User: An exposed leucine at the end of a helix, close to a cluster of arginines, marks this site on a HEAT repeat domain-containing protein from Rosistilla. The binder is an antibody Fv, numbered sequentially along each chain.

Target: MPELEEVIDQLWLHNTFAEDPWTVDRAFAAIRDDGEIAIDGLIWALGHKDVGLKLLALRLLREFGEEAKRALQAVEKCLLDGNRLVRIAAGETVRLMQKFADQV

Starting binder: VH: EVQLQQSGPGLVKPSQTLSLTCAISGDSISRSIASWNWIRQSPSRGLEWLGRTYYADKWENDYAVSVKSRITINPDTSKNQFSLQLNSVTPEDTAVYYCARLTVILGSSGENVIMAVWGQGTMVTVSS VL: QAVVTQPASVSGSPGQSITISCTGTSSDNDYSDPDSWYQQHPGKAPKLIIYEASQRPSGISYRFSGSKSGNTASLTISGLQAEDEANYYCSSDPTMPSFGGGTKVTVL

Computed backbone of the complex, before any changes:
């Protein structure tokens, strides 16, 4: 899908050790209006081997909040990631998403 | 209570395939946020993690670099078991082999990963 | 390959406290930092006694405590008892762990 490719391109564009607020704000602004396609792109990024991309995706899933609750399974996979920073970020994201799952 | 029960032959000839099985009771091999591991122990190498399998939308594997070319770990969901195959063995592969479950405990400052459940161990000797 | 290093042996008398150190490499990040401790008696599987540097699983005696400073973790066994005589292994993060060479604890 062309729209998914655009989301993926935005994720790569902003993949620069993605933890600073400036990068997160710009990345989120680039994809926030794409709704479910943005969530699909973030789920795709969680399956990628690149650590920076996974960290960015986890951070952006937290920005989407409740809209991202369907990503829970993909985030749970990251709890077993070989990279400790990814596991920590995934835990923070799961806690947020479990709050939303409990409300369902 | 989760238990891991190992089985398999204790003697394997050089150049053949070492094959072991770990049966799971009290848990499902397909549960989320768990991984199923093989570790071995020998006097010369000590404890050495070999690899894991786990389910997350699909089955995934990770293998230690030292054995990656020779190892396969397979789940068997119908029997609630997972296996180890190590090809082209030499006497250097003589060890006690353990299976172990890693789980995630969500809690305090993120998540805690623990490897608390181990099988009983299987002594495997590689000799002519 | 991540490496965690521990002494070959430590001894103490009943009732005393002993401490085992474990030092990881700090090359790229905390991937090799010590995280967990296991106790192993002869002929038995390793038993997890400390995780996340300082946490005890259910059923583990309060006599076992862990701490970490930088890339060095410490396991302290207080009130040393004969049953504490075993090999003790530290490991990196248990997701894909590297294990130390083990420390034989002897109770005098």
């Amino acid at each position: 899908m062309p729209e998914l490719e655009e989301v993926i391109d935005q994720l790569w564009l902003h993949n620069t050790f993605a933890e600073d607020p400036w990068t997160v704000d710009r990345a989120f602004a680039a994809i926030r209006d794409d709704g479910e396609i943005a969530i699909d792109g973030l789920i795709w990024a969680l399956g990628h081997k690149d650590v920076g991309l996974k960290l960015l995706a986890l951070r952006l899933l937290r920005e989407f909040g409740e809209e991202a609750k369907r990503a829970l399974q993909a985030v749970e996979k990251c709890l077993l990631d070989g990279n400790r920073l990814v596991r920590i970020a995934a835990g923070e994201t799961v806690r947020l998403m479990q709050k939303f799952a409990d409300q369902v | 209570e989760v238990q891991l029960q190992q089985s398999g032959p204790g003697l394997v000839k050089p150049s053949q395939t070492l094959s072991l099985t770990c049966a799971i009771s009290g848990d499902s091999i397909s549960r989320s946020i768990a991984s199923w591991n093989w570790i071995r122990q020998s006097p010369s190498r000590g404890l050495e993690w070999l690899g894991r399998t786990y389910y997350a939308d699909k089955w995934e594997n990770d293998y230690a670099v030292s054995v990656k070319s020779r190892i396969t770990i397979n789940p068997d969901t119908s029997k609630n078991q997972f296996s180890l195959q190590l090809n082209s063995v030499t006497p250097e592969d003589t060890a006690v082999y353990y299976c172990a479950r890693l789980t995630v405990i969500l809690g305090s400052s993120g998540e805690n990963v623990i490897m608390a459940v181990w099988g009983q161990g299987t002594m495997v000797t590689v000799s002519s | 390959q991540a490496v965690v290093t521990q002494p070959a042996s430590v001894s103490g008398s009943p009732g005393q406290s002993i401490t085992i150190s474990c030092t990881g490499t700090s090359s790229d990040n905390d991937y090799s930092d010590p995280d967990s401790w296991y106790q192993q008696h002869p002929g038995k599987a390793p038993k997890l006694i400390i995780y996340e540097a300082s946490q005890r699983p259910s059923g583990i005696s309060y006599r076992f405590s862990g701490s970490k400073s930088g890339n060095t973790a410490s396991l302290t066994i207080s009130g040393l008892q004969a049953e504490d005589e075993a090999n003790y292994y530290c490991s990196s993060d248990p997701t894909m762990p590297s294990f130390g060479g083990g420390t034989k604890v002897t109770v005098l």

How does it sit?

Expert: Heavy-chain loops cover the target's Leu79 and Leu80 and reach its Glu76, Lys77 and Arg95, while light-chain CDR-L3 meets its Gly82 and Arg87. All structures and binding effects here are model predictions, so experiments might disagree.

User: Explain what the first step does to binding: heavy-chain Arg52 to Ile, Val104 to Met and Gly107 to Asp, with light-chain Asp35 to Gln.

Expert: It greatly impairs predicted binding, leaving no reliable pose. Originally, Arg52 hydrogen-bonds to the target's Leu80 backbone, Val104 rests on both leucines, and Gly107's backbone bonds to target Arg95. Asp35 has no steady contact. No single substitution can be blamed.

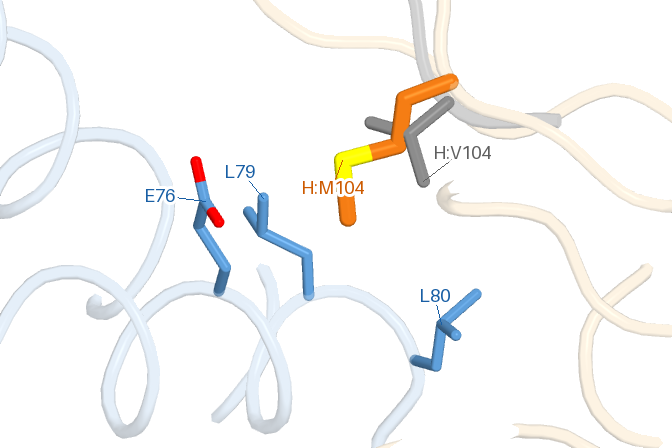
Heavy-chain Val104 to Met on the earlier pose, with the old side chain gray, the new orange, and target Glu76, Leu79 and Leu80 blue. The close-ups each come from a single predicted structure, whose polar contacts are dashed; the text goes by what most predictions agree on, which may be fewer bonds.

User: Is the variant with heavy-chain Leu102 to Asp and Glu111 to Asp a stronger binder?

Expert: No, it's predicted to be far weaker, with no dependable pose. In the lead, these CDR-H3 residues graze target Leu80 and lie against target Arg87, respectively. Putting charge beside a leucine may be costly.

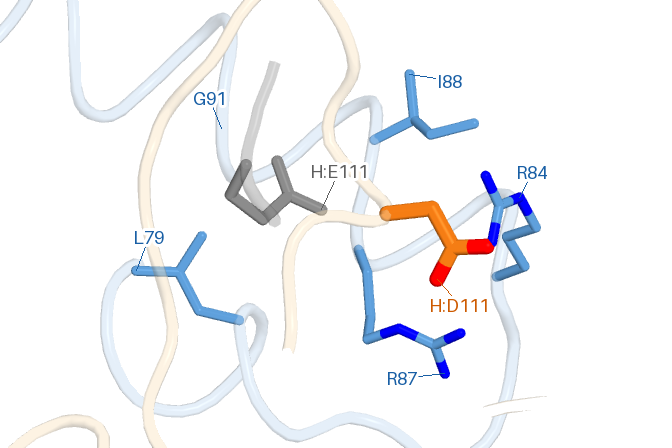
Heavy-chain Glu111 to Asp on the earlier pose, near target Leu79, Arg84 and Arg87.

User: What's your verdict on light-chain Ser32 to Asp: help, hindrance or neither?

Expert: Neither, by prediction. This CDR-L1 position has no steady contact either way, though heavy-chain Leu106 slips off target Leu79.

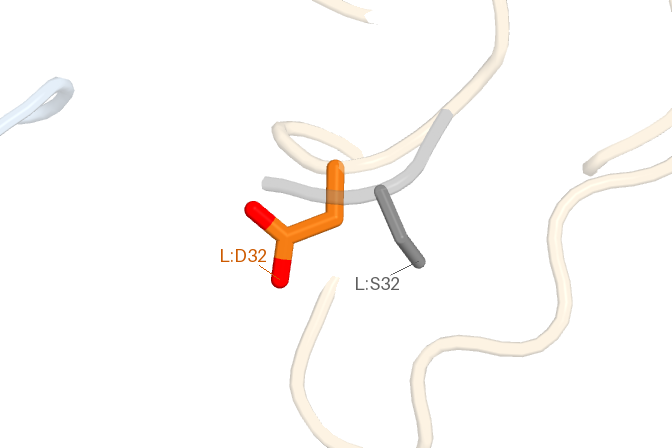
Light-chain Ser32 to Asp, the old binder overlaid on the new pose, with no target residue nearby.

User: What's the effect of heavy-chain Glu60 to Asp?

Expert: Neutral, as modelled. The shorter CDR-H2 acid keeps the salt bridge to target Lys77 but loses its packing there, and light-chain Met96 leaves target Gly82.

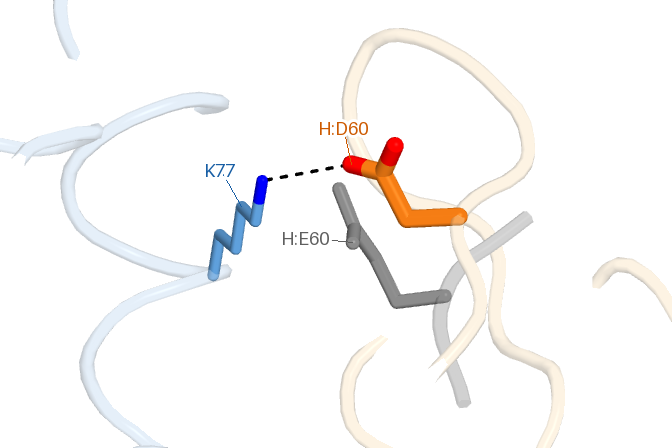
Heavy-chain Glu60 to Asp beside target Lys77.

User: Explain what heavy-chain Arg52 to Trp with Ser108 to Lys does.

Expert: It sharply impairs computed binding, and no convincing pose emerges. Ser108 has no steady contact to lose, but a rigid tryptophan may not reproduce Arg52's bond to the target's Leu80 backbone.

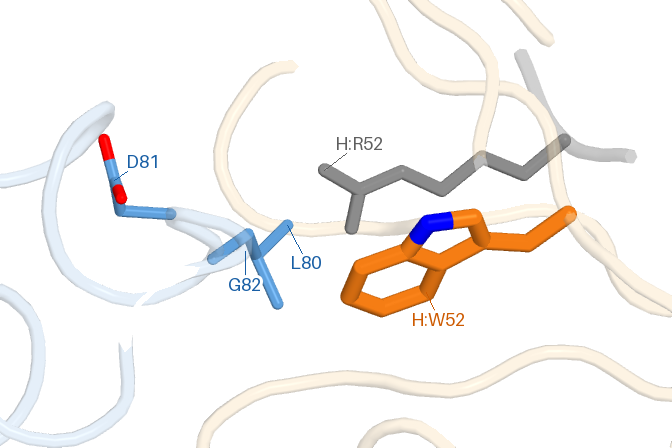
Heavy-chain Arg52 to Trp near target Leu80, Asp81 and Gly82.

User: Do heavy-chain Arg52 to Gln and Glu60 to Asn make a stronger binder?

Expert: No, a much weaker one is predicted, again without a reliable pose. Glutamine has less reach than arginine toward the target's Leu80 backbone, and neutral asparagine cannot form a salt bridge with its Lys77. Either could matter.

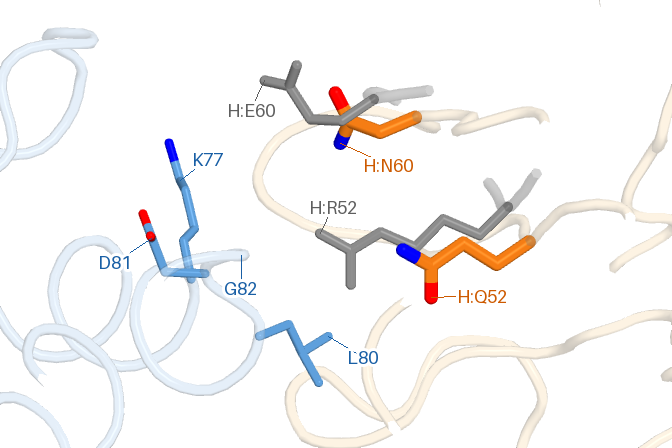
Heavy-chain Arg52 to Gln and Glu60 to Asn near target Lys77 and Leu80.

User: Is heavy-chain Ser109 to Thr a help or a hindrance?

Expert: Neither, in the predictions. Serine brushes target Arg95, and threonine adds only a glancing touch on target Ile88.

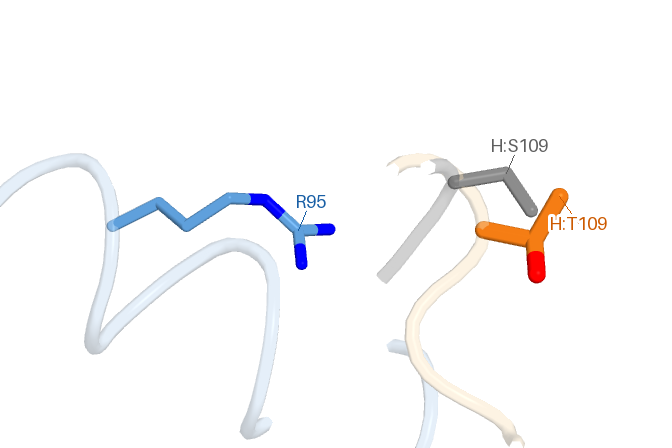
Heavy-chain Ser109 to Thr beside target Arg95.

User: What's the effect of heavy-chain Leu106 to Thr?

Expert: Neutral, as computed. Leucine lies against target Leu79, whereas threonine makes no steady contact, so that packing seems dispensable here.

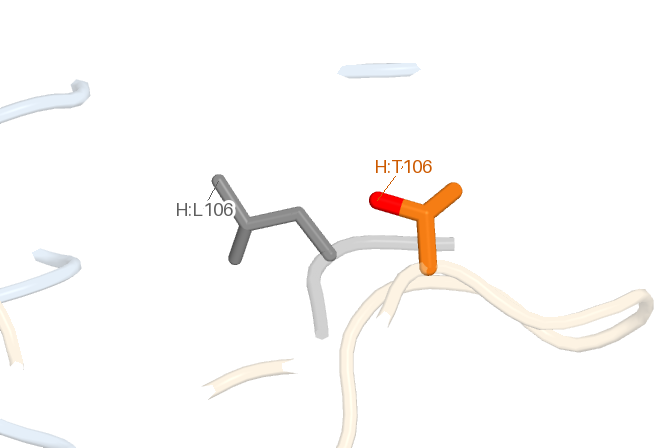
Heavy-chain Leu106 to Thr, the old binder overlaid on the new pose, with no target residue nearby.

User: Explain what heavy-chain Glu111 to Thr does.

Expert: It enhances predicted binding, and this becomes the current lead. Glutamate lies against target Arg87, while threonine just reaches target Arg95. The contacts don't explain the gain, though a small, neutral side chain may fit more easily.

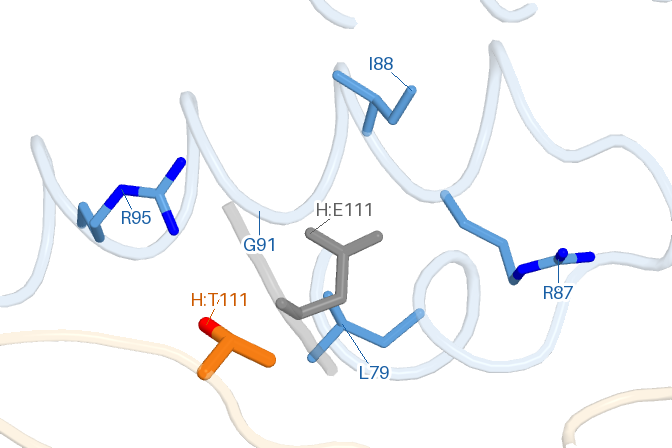
Heavy-chain Glu111 to Thr among target Leu79, Arg87 and Arg95.

User: Is binding stronger with heavy-chain Arg52 to Asn, Leu106 to Lys and Thr111 to Ile, plus light-chain Thr95 to Val?

Expert: No, it's modelled as weaker. Ile111 settles on target Leu79 and Gly91, and Val95 stays against target Arg87. However, Asn52 loses the backbone bond, Lys106 gives up target Leu79 and Val94, and heavy-chain Tyr54 leaves target Leu80. Those losses plausibly outweigh the new packing.

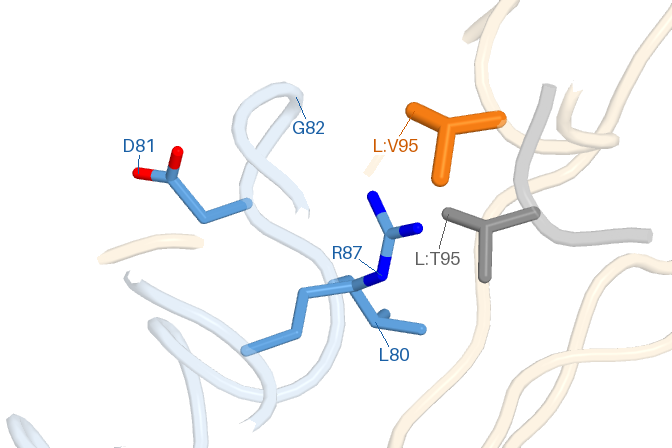
Light-chain Thr95 to Val near target Leu80, Gly82 and Arg87.

User: Your verdict on heavy-chain Val113 to Tyr?

Expert: A predicted help, and it carries forward. Valine makes no steady contact, but tyrosine packs against target Leu79 and Arg87 and hydrogen-bonds to the Leu79 backbone. Its ring probably supplies the reach and surface that valine lacks.

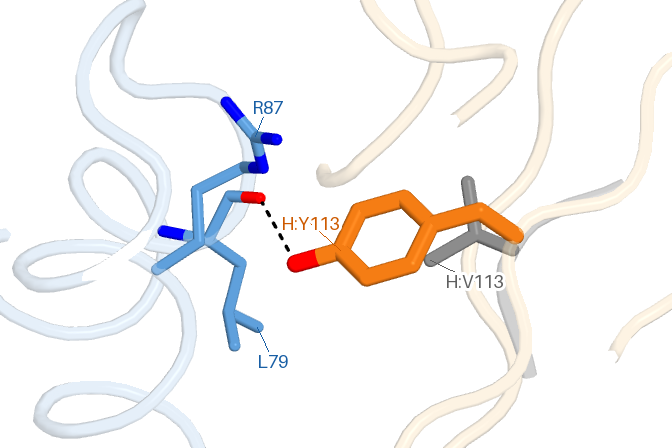
Heavy-chain Val113 to Tyr beside target Leu79 and Arg87.

User: What's the effect of heavy-chain Leu106 to His with light-chain Asp93 to Tyr?

Expert: Strongly negative, by prediction, with no trustworthy pose. In the current lead, Leu106 covers target Leu79 and Val94, and Asp93 forms a salt bridge with target Arg87. The rings may fit poorly, and tyrosine removes that charge.

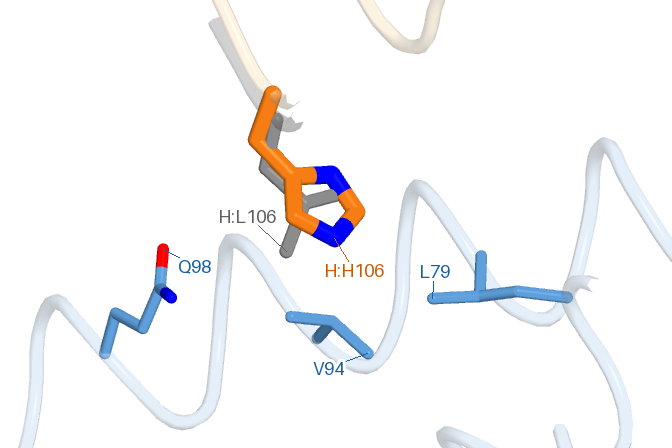
Heavy-chain Leu106 to His near target Leu79, Val94 and Gln98.

User: Explain what heavy-chain Ser32 to Asn and Thr111 to Asp do alongside light-chain Tyr31 to Trp and Thr95 to Gln.

Expert: They severely impair modelled binding. Asn32 gains a hydrogen bond to target Glu76, and Asp111 turns threonine's hydrogen bond with target Arg95 into a salt bridge. Gln95 keeps target Arg87 while adding Leu80 and the Leu79 backbone. Trp31 loses tyrosine's contact with target Arg84, but that hardly explains so large a drop.

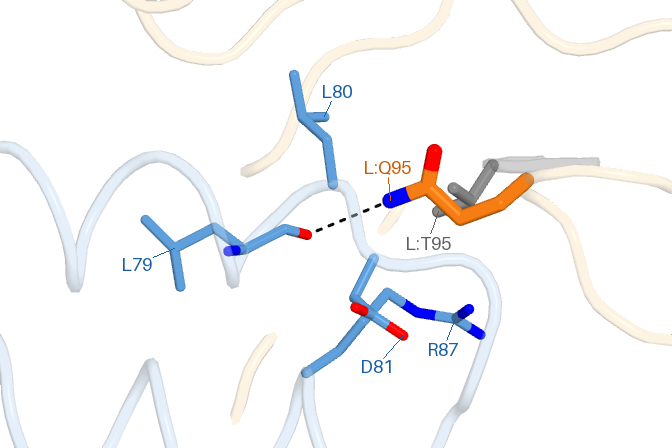
Light-chain Thr95 to Gln among target Leu79, Leu80 and Arg87.

User: Is the variant with heavy-chain Val104 to Met and light-chain Thr95 to Val stronger?

Expert: No, it's expected to be weaker. Val104 packs against target Leu80, whereas methionine only skims Leu79, and heavy-chain Leu106 loses its own Leu79 contact. Light-chain Val95 keeps target Arg87 but lacks a hydroxyl. Either substitution could contribute.

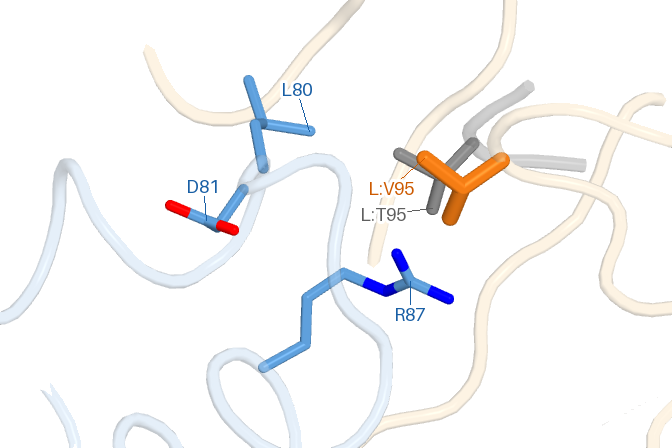
Light-chain Thr95 to Val near target Leu80, Asp81 and Arg87.

User: Help or hindrance: heavy-chain Ile33 to Arg with Leu106 to Val?

Expert: A help, as computed, and both join the current lead. In CDR-H1, Arg33 keeps isoleucine's contact with target Leu79 and adds a salt bridge to Glu76 and a hydrogen bond to Gln98. Val106 holds target Leu79 and Val94 while adding Arg95 and Gln98, and heavy-chain Val104 regains Leu79. The credit can't be divided.

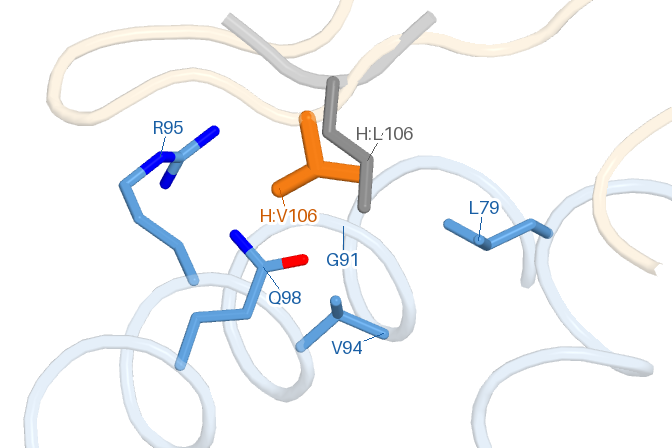
Heavy-chain Leu106 to Val among target Leu79, Val94, Arg95 and Gln98.

User: What's the effect of heavy-chain Ser35 to Asn?

Expert: Very negative, the predictions say. Serine grazes target Leu80, while asparagine presses on it and heavy-chain Val104 loses its hold there. Heavy-chain Ser32 gains a hydrogen bond to target Glu76, but the larger amide probably crowds the leucine's pocket.

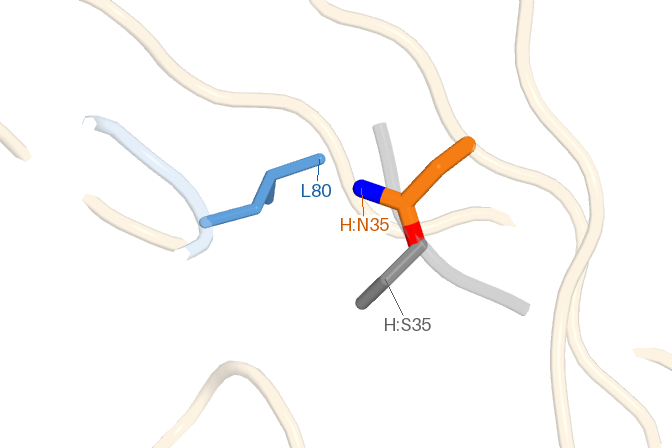
Heavy-chain Ser35 to Asn beside target Leu80.

User: Explain what heavy-chain Ser108 to Glu does with light-chain Asp33 to Glu, Asp93 to Asn and Met96 to Leu.

Expert: Together they enhance predicted binding and carry forward. Light-chain Glu33 reaches target Arg84 for a new salt bridge, perhaps offsetting Asn93's exchange of bridges to Arg84 and Arg87 for a hydrogen bond to the Gly82 backbone. Leu96 stays on target Gly82, and Glu108 still only brushes target Arg95. Heavy-chain Arg52, Tyr54 and Asp57 gain packing on target Leu80, Lys77 and Gln73, respectively, while light-chain Thr95 loses packing on Arg87.

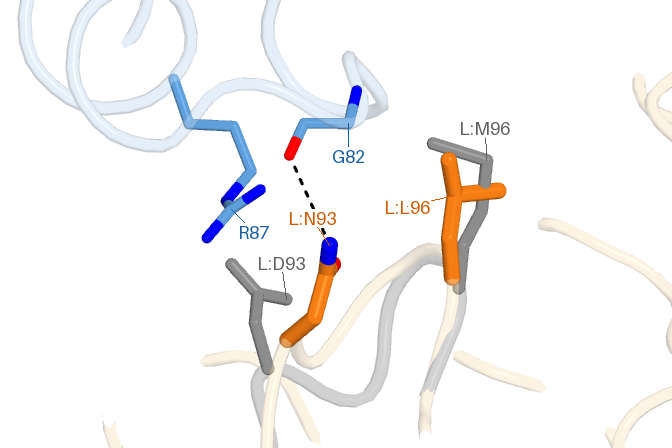
Light-chain Asp93 to Asn and Met96 to Leu near target Gly82 and Arg87, the old binder overlaid on the new pose.

User: Is binding stronger with heavy-chain Arg33 to Asp, Glu60 to Tyr and Thr111 to Asp, plus light-chain Asn93 to Gln?

Expert: No, it's predicted to be far weaker, without a credible pose. Asp33 may repel target Glu76. The other substitutions put the current lead's contacts with target Lys77, Arg95 and Gly82 at risk.

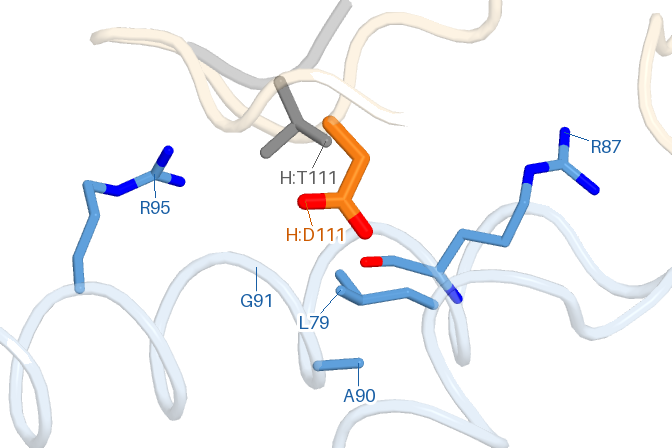
Heavy-chain Thr111 to Asp on the earlier pose, near target Leu79, Arg87 and Arg95.

User: Which design comes out best?

Expert: The one combining heavy-chain Arg33, Val106, Glu108, Thr111 and Tyr113 with light-chain Glu33, Asn93 and Leu96. It is predicted to bind far better than the start, with a confidently modelled interface.

Final binder: VH: EVQLQQSGPGLVKPSQTLSLTCAISGDSISRSRASWNWIRQSPSRGLEWLGRTYYADKWENDYAVSVKSRITINPDTSKNQFSLQLNSVTPEDTAVYYCARLTVIVGESGTNYIMAVWGQGTMVTVSS VL: QAVVTQPASVSGSPGQSITISCTGTSSDNDYSEPDSWYQQHPGKAPKLIIYEASQRPSGISYRFSGSKSGNTASLTISGLQAEDEANYYCSSNPTLPSFGGGTKVTVL

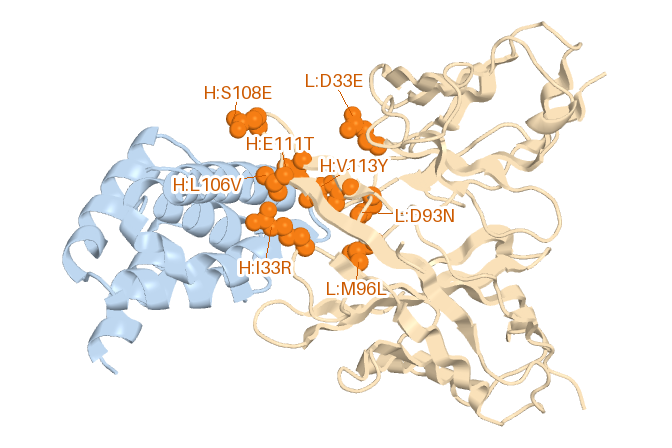
The final complex, with the target pale blue, the binder pale orange and substituted side chains as orange spheres.

User: What does this target want from a binder?

Expert: The predictions favor close packing around its Leu79 and Leu80, supplied by heavy-chain Tyr54, compact Val104 and Val106, and Tyr113. They also favor hydrogen bonds to its exposed backbone, from heavy-chain Arg52 and Tyr113 and light-chain Asn93 and Thr95. Around that core, heavy-chain Arg33 complements target Glu76, light-chain Glu33 complements target Arg84, and small, neutral heavy-chain Thr111 meets target Arg95.

Keep heavy-chain position 35 small, since asparagine alone causes a large predicted loss. Be wary of replacing heavy-chain Arg52, or of putting methionine at heavy-chain 104 or aspartate at 111: every such variant fares worse in the predictions, though always alongside other substitutions.